# Fitting an antibody to a phosphohexomutase domain

The target is an alpha-D-phosphohexomutase alpha/beta/alpha domain-containing protein from the Parcubacteria group, possibly a single domain of the full protein. Its binding site is a largely charged, helical surface bordered by loops.

Target sequence: MAEIFRANDIRGLYLSEINKALAFKVGEALANIFADGIVVIAHDARRGAKVLTEALVEGFQRGWKEQRKIHALKIIGLATTPMFYFFVNRFKASGGVMVTASHNPPEYNGFKIVKEGAVVLSPAIIKESIRN

Starting antibody Fv, heavy and light variable domains: VH: EVQLQESGPSLVKPSQTLSLTCSVTGDSITDDEWSWIRKFPGNKLEYMGYIEVEGDTKYHPSLKSRISITRDTSKNQYYLQLNSVTTEDTATYYCARSNMKYWGQGTSVTVSS VL: DIVLTQSPATLSVTPGDSVSLSCRASQSVDKFFHWYQQKSHESPRLLIKYIVLQESGIPSRFSGSGSGTDFTLSINSVETEDFGMYFCQQDYVFPYTFGGGTKLEIK

Predicted complex (target, then binder):
């Protein structure tokens, strides 16, 4: 658990470390952190990406259910990391999450988190809210 | 839209193997997790297990010695095999996507001599 | 295994009544708790996910509440189409489990 929270992203072995429950908790925690507005969601071509993306979206929805905020998800689907950054800036989004493990072996997955301007957001900020 | 349909025998004799097929349309089975659930007489539901994106499976502990969930990605189908059935395996069997928003229609299976 | 205990087993009501269905978990399931409806000769239908989130297309008269181990499904002004079985379900800890069901029937 602790080693999946890296300096610039969350990543680890799919299922044993990176799973639906974690994806949900990431979304729920970020719903409390991102400012009002648009949140961009994307994923790469890794297996498990759709499962994790669905859970992540549900986490955002759950976190926002208890808030009086103006929110929208822009779920752009399959994208490269540069495309994800582009859309965060194009939509002037308050944040974004890319379901990816970039260059890691195929059995890995993870989450790259950005705030406004596609500026990397350290996952340390949500680490405590994800712990049970 | 994702649609699932179960197919297989409605009657199986004790000690035989129950084999069911779930045919999936509207999405590729390689991109998601797929489950088998059954409903016994008396309305008790049991989550039997699932096959995940990488092809690995997870099974209810009480079924682990008898159950097999497999898939054929070229046919977009996944399968339930339950060995050594008894009358206690009489149930309606459902296939479902792992988030359980999409379910098949269910297929009634009776285990009887 | 996490045991989900639903009560009552049967609830007889007149259309227009408001009702609550209870589900108790033997240990915490966090927010990984869901409600399903199953009418005669139909597949289960997801109503409420993650305790409080209505699934798309579900009428607003259905709502969920609770936390941890004690959960409630509320139906405000029951309609004739609402009669059937209701199941709670957890997917926090494998094996995932369902409650025993509550039958909602016409009085």
């Amino acid at each position: 658990m602790a080693e999946i929270f890296r300096a610039n992203d969350i990543r680890g072995l799919y299922l044993s470390e990176i799973n639906k429950a974690l994806a949900f908790k990431v979304g729920e925690a970020l719903a409390n952190i991102f400012a009002d507005g648009i949140v961009v969601i994307a994923h790469d071509a890794r297996r498990g990406a759709k499962v994790l993306t669905e859970a992540l979206v549900e986490g955002f929805q759950r976190g926002w259910k208890e808030q009086r905020k103006i929110h929208a998800l822009k779920i752009i689907g399959l994208a490269t990391t540069p495309m994800f950054y582009f859309f965060v800036n194009r939509f002037k989004a308050s944040g974004g999450v890319m379901v990816t493990a970039s260059h890691n072996p195929p059995e890995y997955n993870g989450f790259k988190i950005v705030k406004e301007g596609a500026v990397v957001l350290s996952p340390a900020i949500i680490k405590e809210s994800i712990r049970n | 839209e994702v649609q699932l349909q179960e197919s297989g025998p409605s009657l199986v004799k004790p000690s035989q193997t129950l084999s069911l097929t779930c045919s999936v349309t509207g999405d590729s089975i390689t991109d998601d997790e797929w489950s088998w659930i059954r409903k016994f007489p008396g309305n008790k539901l049991e989550y039997m297990g699932y096959i995940e994106v990488e092809g690995d499976t997870k099974y209810h502990p009480s079924l682990k010695s008898r159950i097999s969930i497999t898939r054929d990605t070229s046919k977009n189908q996944y399968y339930l095999q339950l060995n050594s059935v008894t009358t206690e395996d009489t149930a309606t069997y459902y296939c479902a996507r792992s988030n359980m928003k999409y379910w098949g229609q269910g297929t009634s299976v009776t285990v009887s001599s | 295994d996490i045991v989900l205990t639903q009560s009552p087993a049967t609830l007889s009501v007149t259309p227009g009544d408001s009702v609550s269905l209870s589900c108790r978990a033997s240990q915490s399931v966090d927010k990984f708790f869901h409600w399903y409806q199953q009418k005669s000769h139909e597949s289960p239908r997801l109503l409420i996910k993650y305790i409080v989130l209505q699934e798309s297309g579900i009428p607003s008269r259905f709502s969920g509440s609770g936390s941890g181990t004690d959960f409630t499904l509320s139906i405000n002004s029951v309609e004739t189409e609402d009669f059937g079985m209701y199941f709670c379900q957890q997917d926090y800890v494998f094996p995932y489990t369902f409650g025993g069901g509550t039958k909602l029937e016409i009085k």

All structures and binding effects described here came from computation, not from laboratory measurement. Residues are numbered sequentially along each chain, without an antibody numbering scheme, and binder residues are labelled heavy or light. Each variant was made from the running best and compared with it.

## The heavy chain's first and second loops

The first mutation was heavy p.Glu33Val, in CDR-H1, where the glutamate formed a salt bridge with target Lys20. This variant was predicted to leave the binder much less able to bind. It could not be placed on the target with confidence. Valine has no charge to offer a lysine, so losing that pairing was a plausible cause.

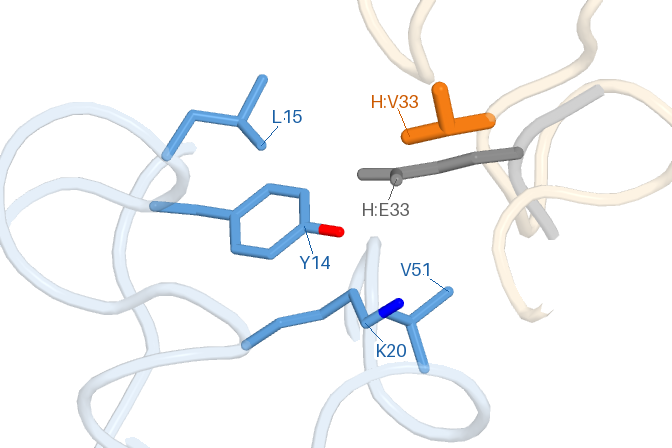
Heavy p.Glu33Val near target Lys20 and Val51, with the old side chain in gray, the new one in orange and target residues in blue. In every panel, a dashed line is a polar contact in that particular model; the text follows the consensus of the predictions, so the two can differ.

In CDR-H2, heavy p.Val53Leu changed a residue that rested against target Arg47 and Gly48. Were the binder to take it on, the expected result would be a loss of binding. No reliable binding arrangement emerged. A glycine lets a neighbor come close to the backbone, and the longer leucine may not have fitted that space.

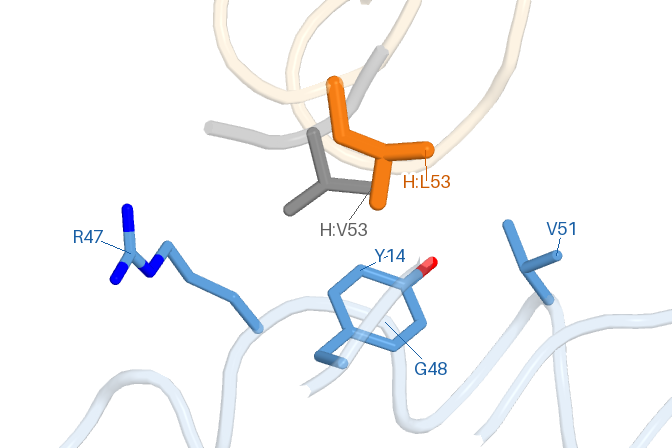
Heavy p.Val53Leu beside target Tyr14, Arg47 and Gly48.

## The light chain's aromatic residues

Light p.Phe32Leu replaced a CDR-L1 ring lying against target Ala21, Phe24 and Lys25. It was likely a setback for binding, and the variant's position on the target was uncertain. Leucine is hydrophobic too, but may have covered this helical patch less well than a flat ring.

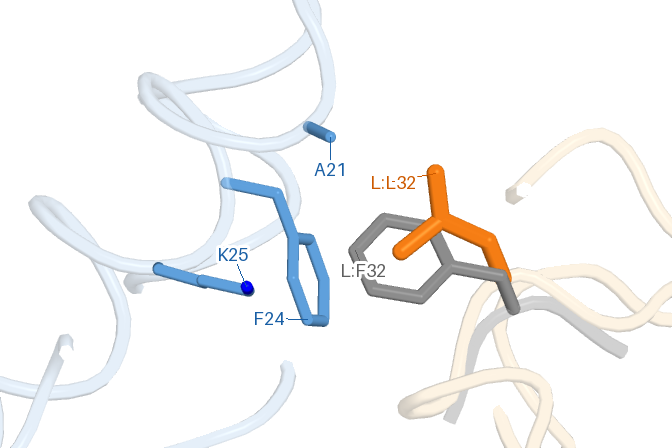
Light p.Phe32Leu with target Ala21, Phe24 and Lys25.

The same mutation returned in light p.Phe32Leu/p.Tyr50Met/p.Tyr92Ser. Light Tyr50, in CDR-L2, touched target Phe24 and Glu58, with a hydrogen bond to Glu58 and a backbone hydrogen bond to target Arg62. Light Tyr92, in CDR-L3, made no lasting contact. The variant was predicted to be far less able to bind, and yielded no dependable complex. Removing both rings around target Phe24 could explain a larger drop than light p.Phe32Leu caused alone, though the serine may have contributed.

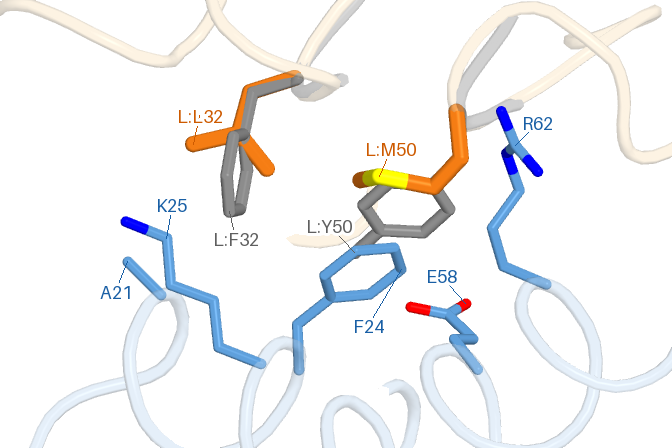
Light p.Phe32Leu/p.Tyr50Met overlaid on the earlier design's pose, near target Phe24, Glu58 and Arg62.

## Across the site, from target Lys50 to Arg62

Heavy p.Asp32Met altered a CDR-H1 aspartate that touched target Val51 and sat near the like charge of target Glu54. Adopting it would be expected to bring a large improvement in binding, and it became the running best. The methionine lay against target Lys50 and Val51. Heavy Asn99 gained contact with target Glu54, while heavy Asp27 lost its salt bridge to target Lys50. Relieving the repulsion and adding nonpolar surface apparently outweighed that loss.

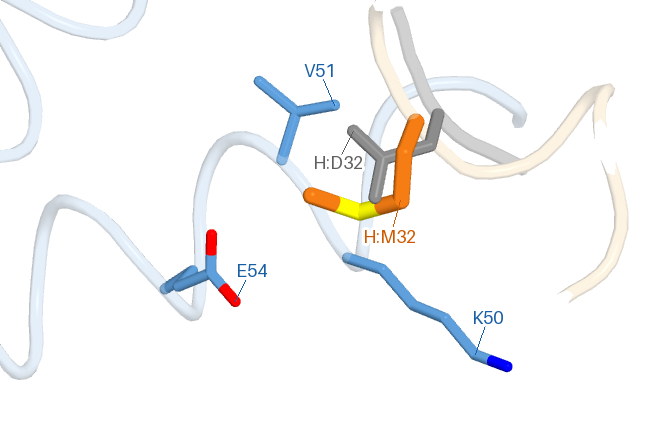
Heavy p.Asp32Met among target Lys50, Val51 and Glu54.

Next came heavy p.Glu54Gln with light p.Val52Ile. Heavy Glu54, in CDR-H2, leaned on target Arg47 and formed a salt bridge with it, while light Val52, in CDR-L2, touched target Arg62 and Lys65. The pair was a predicted improvement and was carried forward. The glutamine hydrogen-bonded to target Arg47 and reached target Tyr14, and the isoleucine added target Glu66 to its contacts. Broader packing at either end may have helped, but the two effects could not be separated.

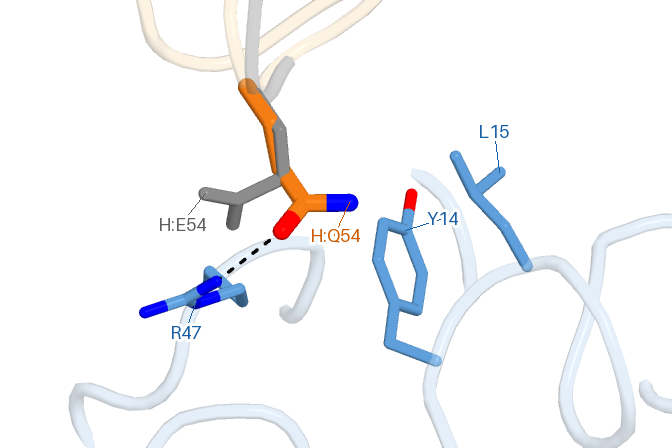
Heavy p.Glu54Gln with target Tyr14, Leu15 and Arg47.

Light p.Tyr50Asn shortened the tyrosine, which by now lay against target Phe24, Glu58 and Arg62 and retained both hydrogen bonds. The variant was predicted to be less able to bind. Asparagine kept the target Phe24 contact and the backbone bond to Arg62, but lost Glu58. Light Lys49 also lost its salt bridge to target Glu58, and light Ile52 left target Glu66, although light Leu53 gained target Lys65. The tyrosine's reach and hydroxyl probably helped organize this region.

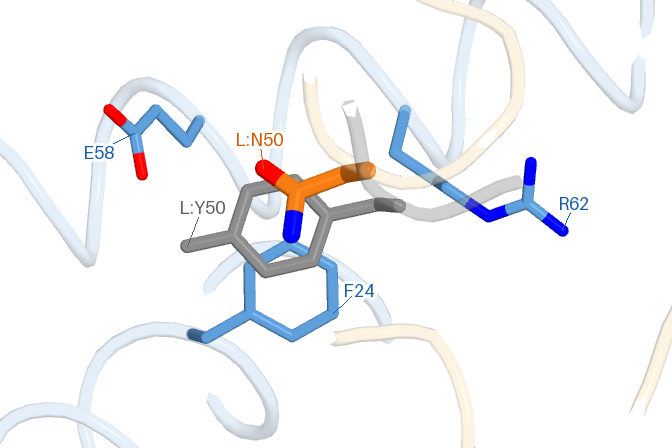
Light p.Tyr50Asn with target Phe24, Glu58 and Arg62.

Heavy p.Met32Phe/p.Gln54Phe was then combined with light p.Glu55Asp. The methionine touched target Lys50 and Val51, the glutamine engaged target Tyr14 and Arg47, and the CDR-L2 glutamate had no consistent partner. Taking on all three would be expected to improve binding, and this became the running best.

Heavy Phe32 touched only target Lys50. Heavy Phe54 kept both neighbors without the hydrogen bond, and light Asp55 made no regular contact. Elsewhere, heavy Val53 reached target Tyr14 and heavy Asn99 hydrogen-bonded to target Glu58, though heavy Arg71 came near the like-charged target Arg47. Aromatic rings can pack well against lysine and arginine, which may explain the gain, but no single mutation could be credited.

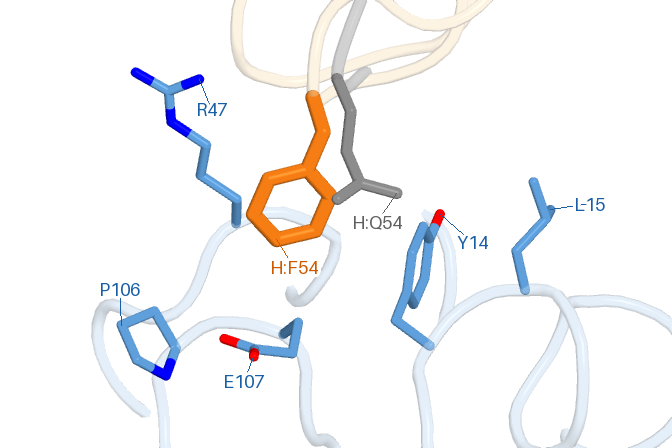
Heavy p.Gln54Phe near target Tyr14, Arg47, Pro106 and Glu107.

## The target's Phe24 patch and its surroundings

Heavy p.Val53Leu was paired with light p.Phe32Tyr. The valine now touched target Tyr14, Arg47 and Gly48, with a backbone hydrogen bond to Arg47, and the phenylalanine still covered target Ala21, Phe24 and Lys25. The combination was likely a major setback for binding, and no trustworthy placement was found. The leucine had already fared poorly alone, and the added hydroxyl may have compounded the problem.

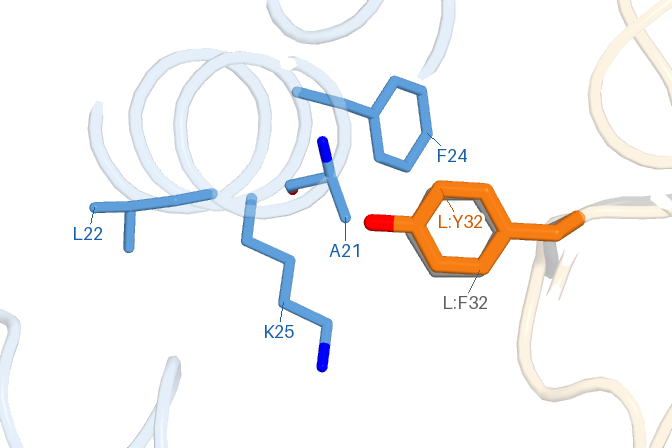
Light p.Phe32Tyr overlaid on the earlier design's pose, beside target Ala21, Phe24 and Lys25.

Light p.Phe32Tyr/p.Ile52Leu changed the same ring along with the isoleucine touching target Arg62, Lys65 and Glu66. This variant was computed to be less able to bind. The tyrosine kept only target Ala21, and the leucine lost target Glu66. Light Asp30's salt bridge to target Lys25 disappeared, as did heavy Asn99's bond to target Glu58. The hydroxyl may have displaced the ring, although the leucine could share the blame.

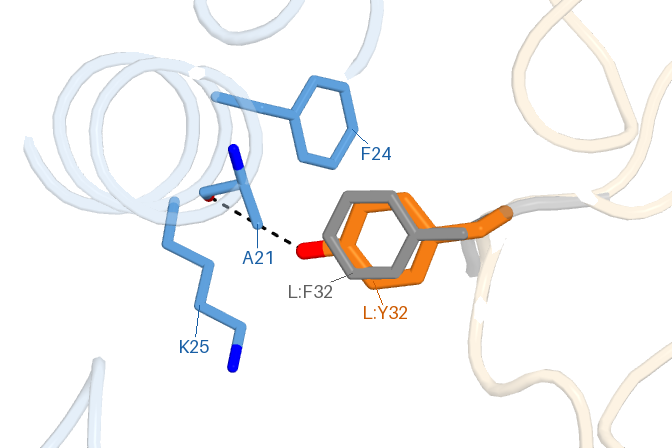
Light p.Phe32Tyr with target Ala21, Phe24 and Lys25.

Heavy p.Tyr50Ala came with light p.Lys31Arg. The CDR-H2 tyrosine had no persistent target contact. The CDR-L1 lysine touched target Phe24, Glu28 and Arg62, forming a salt bridge with Glu28 despite the arginine's nearby positive charge. Were the binder to take on both, essentially no change in binding would be expected, so the running best stayed. Arginine reproduced the lysine's contacts and alanine made none, while heavy Asn99 lost its bond to target Glu58. Either long, positive side chain seemed to serve.

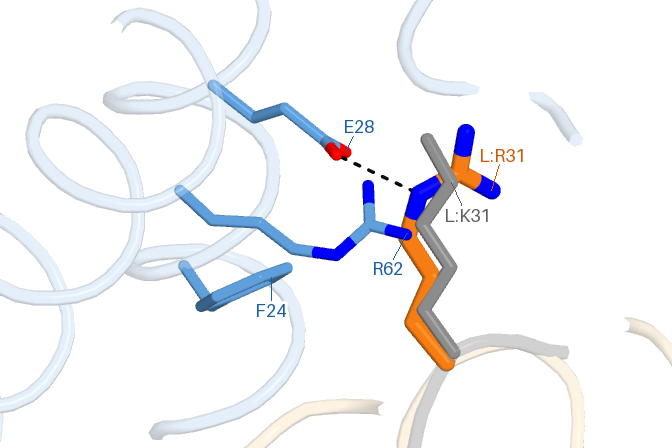
Light p.Lys31Arg with target Phe24, Glu28 and Arg62.

## The interface's flanks and charge pairs

Heavy p.Asp31Glu/p.Glu52Tyr was joined by light p.Ile52Val. Heavy Asp31, in CDR-H1, touched target Lys50 and formed a salt bridge with it. Heavy Glu52, in CDR-H2, rested on target Leu15, and light Ile52 spanned target Arg62, Lys65 and Glu66. The set was a large predicted setback. Both new heavy residues kept their predecessors' contacts, but the valine retained only target Arg62. Light Tyr50 slipped off that arginine, and heavy Asn99 lost its bond to target Glu58. Thinner light-chain packing may have mattered, though the contacts did not fully explain so large a drop.

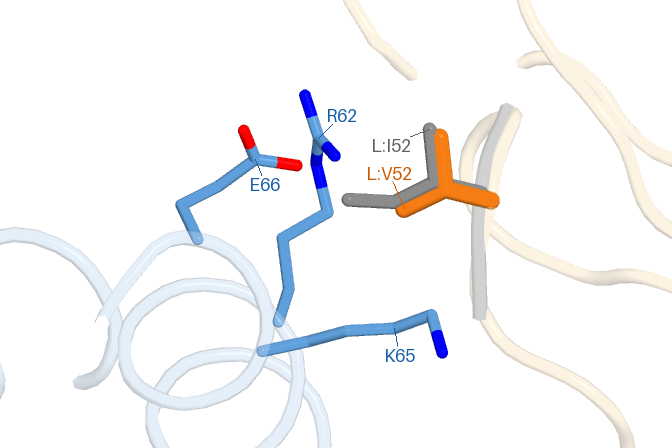
Light p.Ile52Val with target Arg62, Lys65 and Glu66.

Light p.Phe32Asn/p.Lys49Leu replaced the ring on target Ala21, Phe24 and Lys25, plus a framework lysine that touched target Glu58 and formed a salt bridge with it. The variant was predicted to be far less able to bind, and its placement was unresolved. It put a small polar group at a hydrophobic patch and a hydrophobic group beside an acid, and either could have been costly.

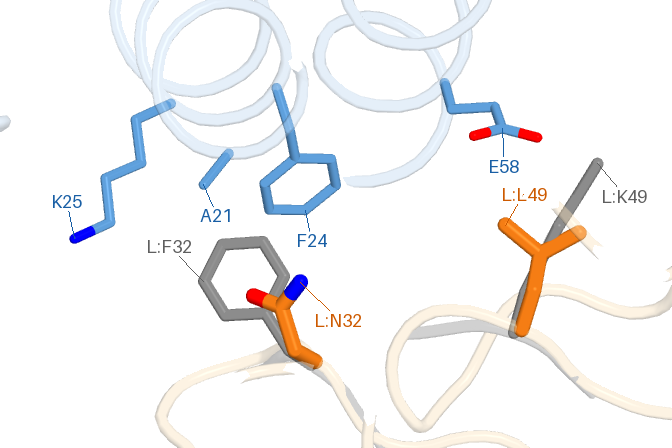
Light p.Phe32Asn/p.Lys49Leu overlaid on the earlier design's pose, near target Phe24, Lys25 and Glu58.

Light p.Lys31Leu/p.Lys49Arg changed the lysines paired with target Glu28 and Glu58, respectively. Adopting both would be expected to weaken binding. The arginine preserved its salt bridge, while the leucine kept target Phe24 and Arg62 but lost Glu28. Heavy Asn99's bond to target Glu58 and light Tyr50's packing against target Arg62 also went. The missing charge at light position 31 was a plausible cause, though it was not isolated.

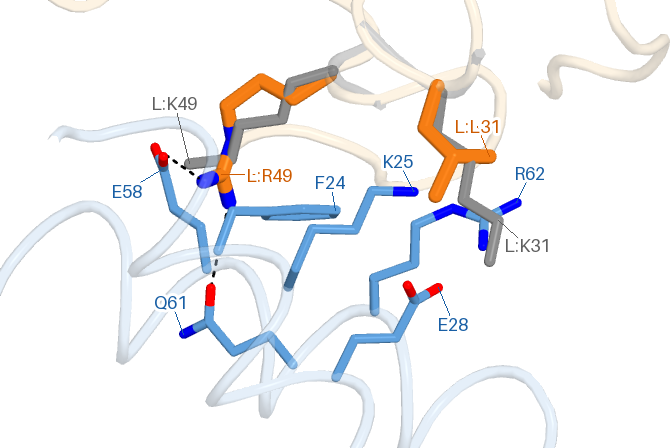
Light p.Lys31Leu/p.Lys49Arg near target Phe24, Glu28, Glu58 and Arg62.

Heavy p.Phe32Glu/p.Phe54Gly exchanged the ring on target Lys50 and the ring on target Tyr14 and Arg47. It was likely a setback for binding. The glutamate sat near target Glu54, recalling the original aspartate's repulsion, and the glycine only grazed target Arg47. Heavy Val53 lost target Tyr14 and heavy Asn99 lost its bond to target Glu58. Heavy Arg71 moved away from target Arg47, but that relief apparently did not compensate.

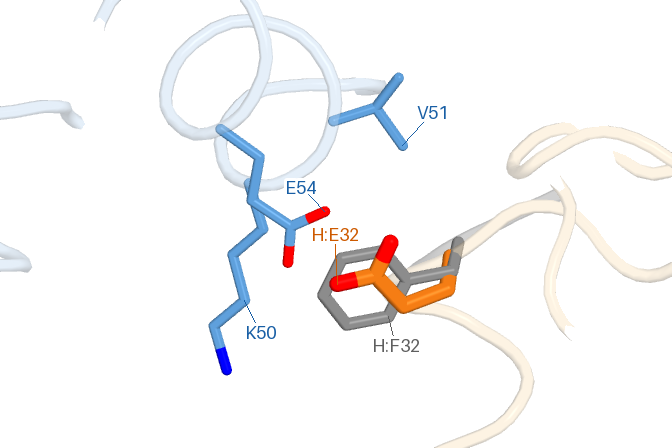
Heavy p.Phe32Glu with target Lys50, Val51 and Glu54.

Heavy p.Glu33Phe/p.Phe54Asp was combined with light p.Leu53Phe. Heavy Glu33 paired with target Lys20 and touched target Val51, heavy Phe54 lay on target Tyr14 and Arg47, and light Leu53, in CDR-L2, met target Gln61 and Arg62. This variant was predicted to be much less able to bind, and produced no convincing complex. Losing the Lys20 salt bridge would fit the earlier valine result, though the other mutations may also have hurt.

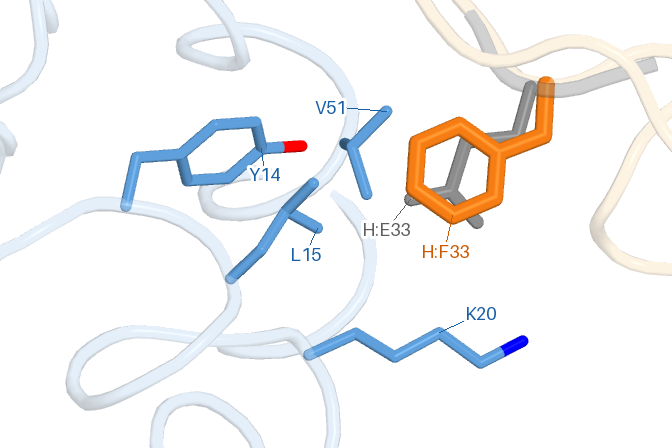
Heavy p.Glu33Phe near target Tyr14, Lys20 and Val51.

## What this target wants

The overall best design carried heavy p.Asp32Phe/p.Glu54Phe and light p.Val52Ile/p.Glu55Asp. It was predicted to bind far better than the start, with a confidently modelled interface.

Final sequences: VH: EVQLQESGPSLVKPSQTLSLTCSVTGDSITDFEWSWIRKFPGNKLEYMGYIEVFGDTKYHPSLKSRISITRDTSKNQYYLQLNSVTTEDTATYYCARSNMKYWGQGTSVTVSS VL: DIVLTQSPATLSVTPGDSVSLSCRASQSVDKFFHWYQQKSHESPRLLIKYIILQDSGIPSRFSGSGSGTDFTLSINSVETEDFGMYFCQQDYVFPYTFGGGTKLEIK

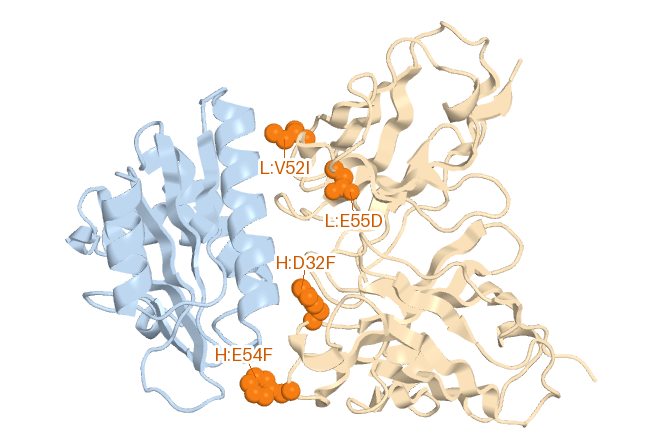
The whole final complex, with the target in pale blue, the binder in pale orange and side chains that differ from the start as orange spheres.

On the heavy chain, the predictions favored glutamate at 33 for target Lys20 and a compact valine at 53 against the target's Arg47 loop. Position 32 did best with an uncharged, hydrophobic side chain, the clearest isolated gain. The best design also had a ring at heavy 54 against target Tyr14 and Arg47, and retained salt bridges from heavy Asp31 to target Lys50 and heavy Arg97 to target Glu54.

On the light chain, they favored Phe32 and Tyr50 around target Phe24, with positive side chains at 31 and 49 facing target Glu28 and Glu58. Isoleucine at light 52 reached furthest along the target helix, though it was never changed alone.

The predictions argued against an acid at heavy 32, a hydrophobic replacement for heavy Glu33, leucine at heavy 53 and loss of either of those light-chain rings. Even tyrosine at light 32 appeared only in variants expected to bind less well.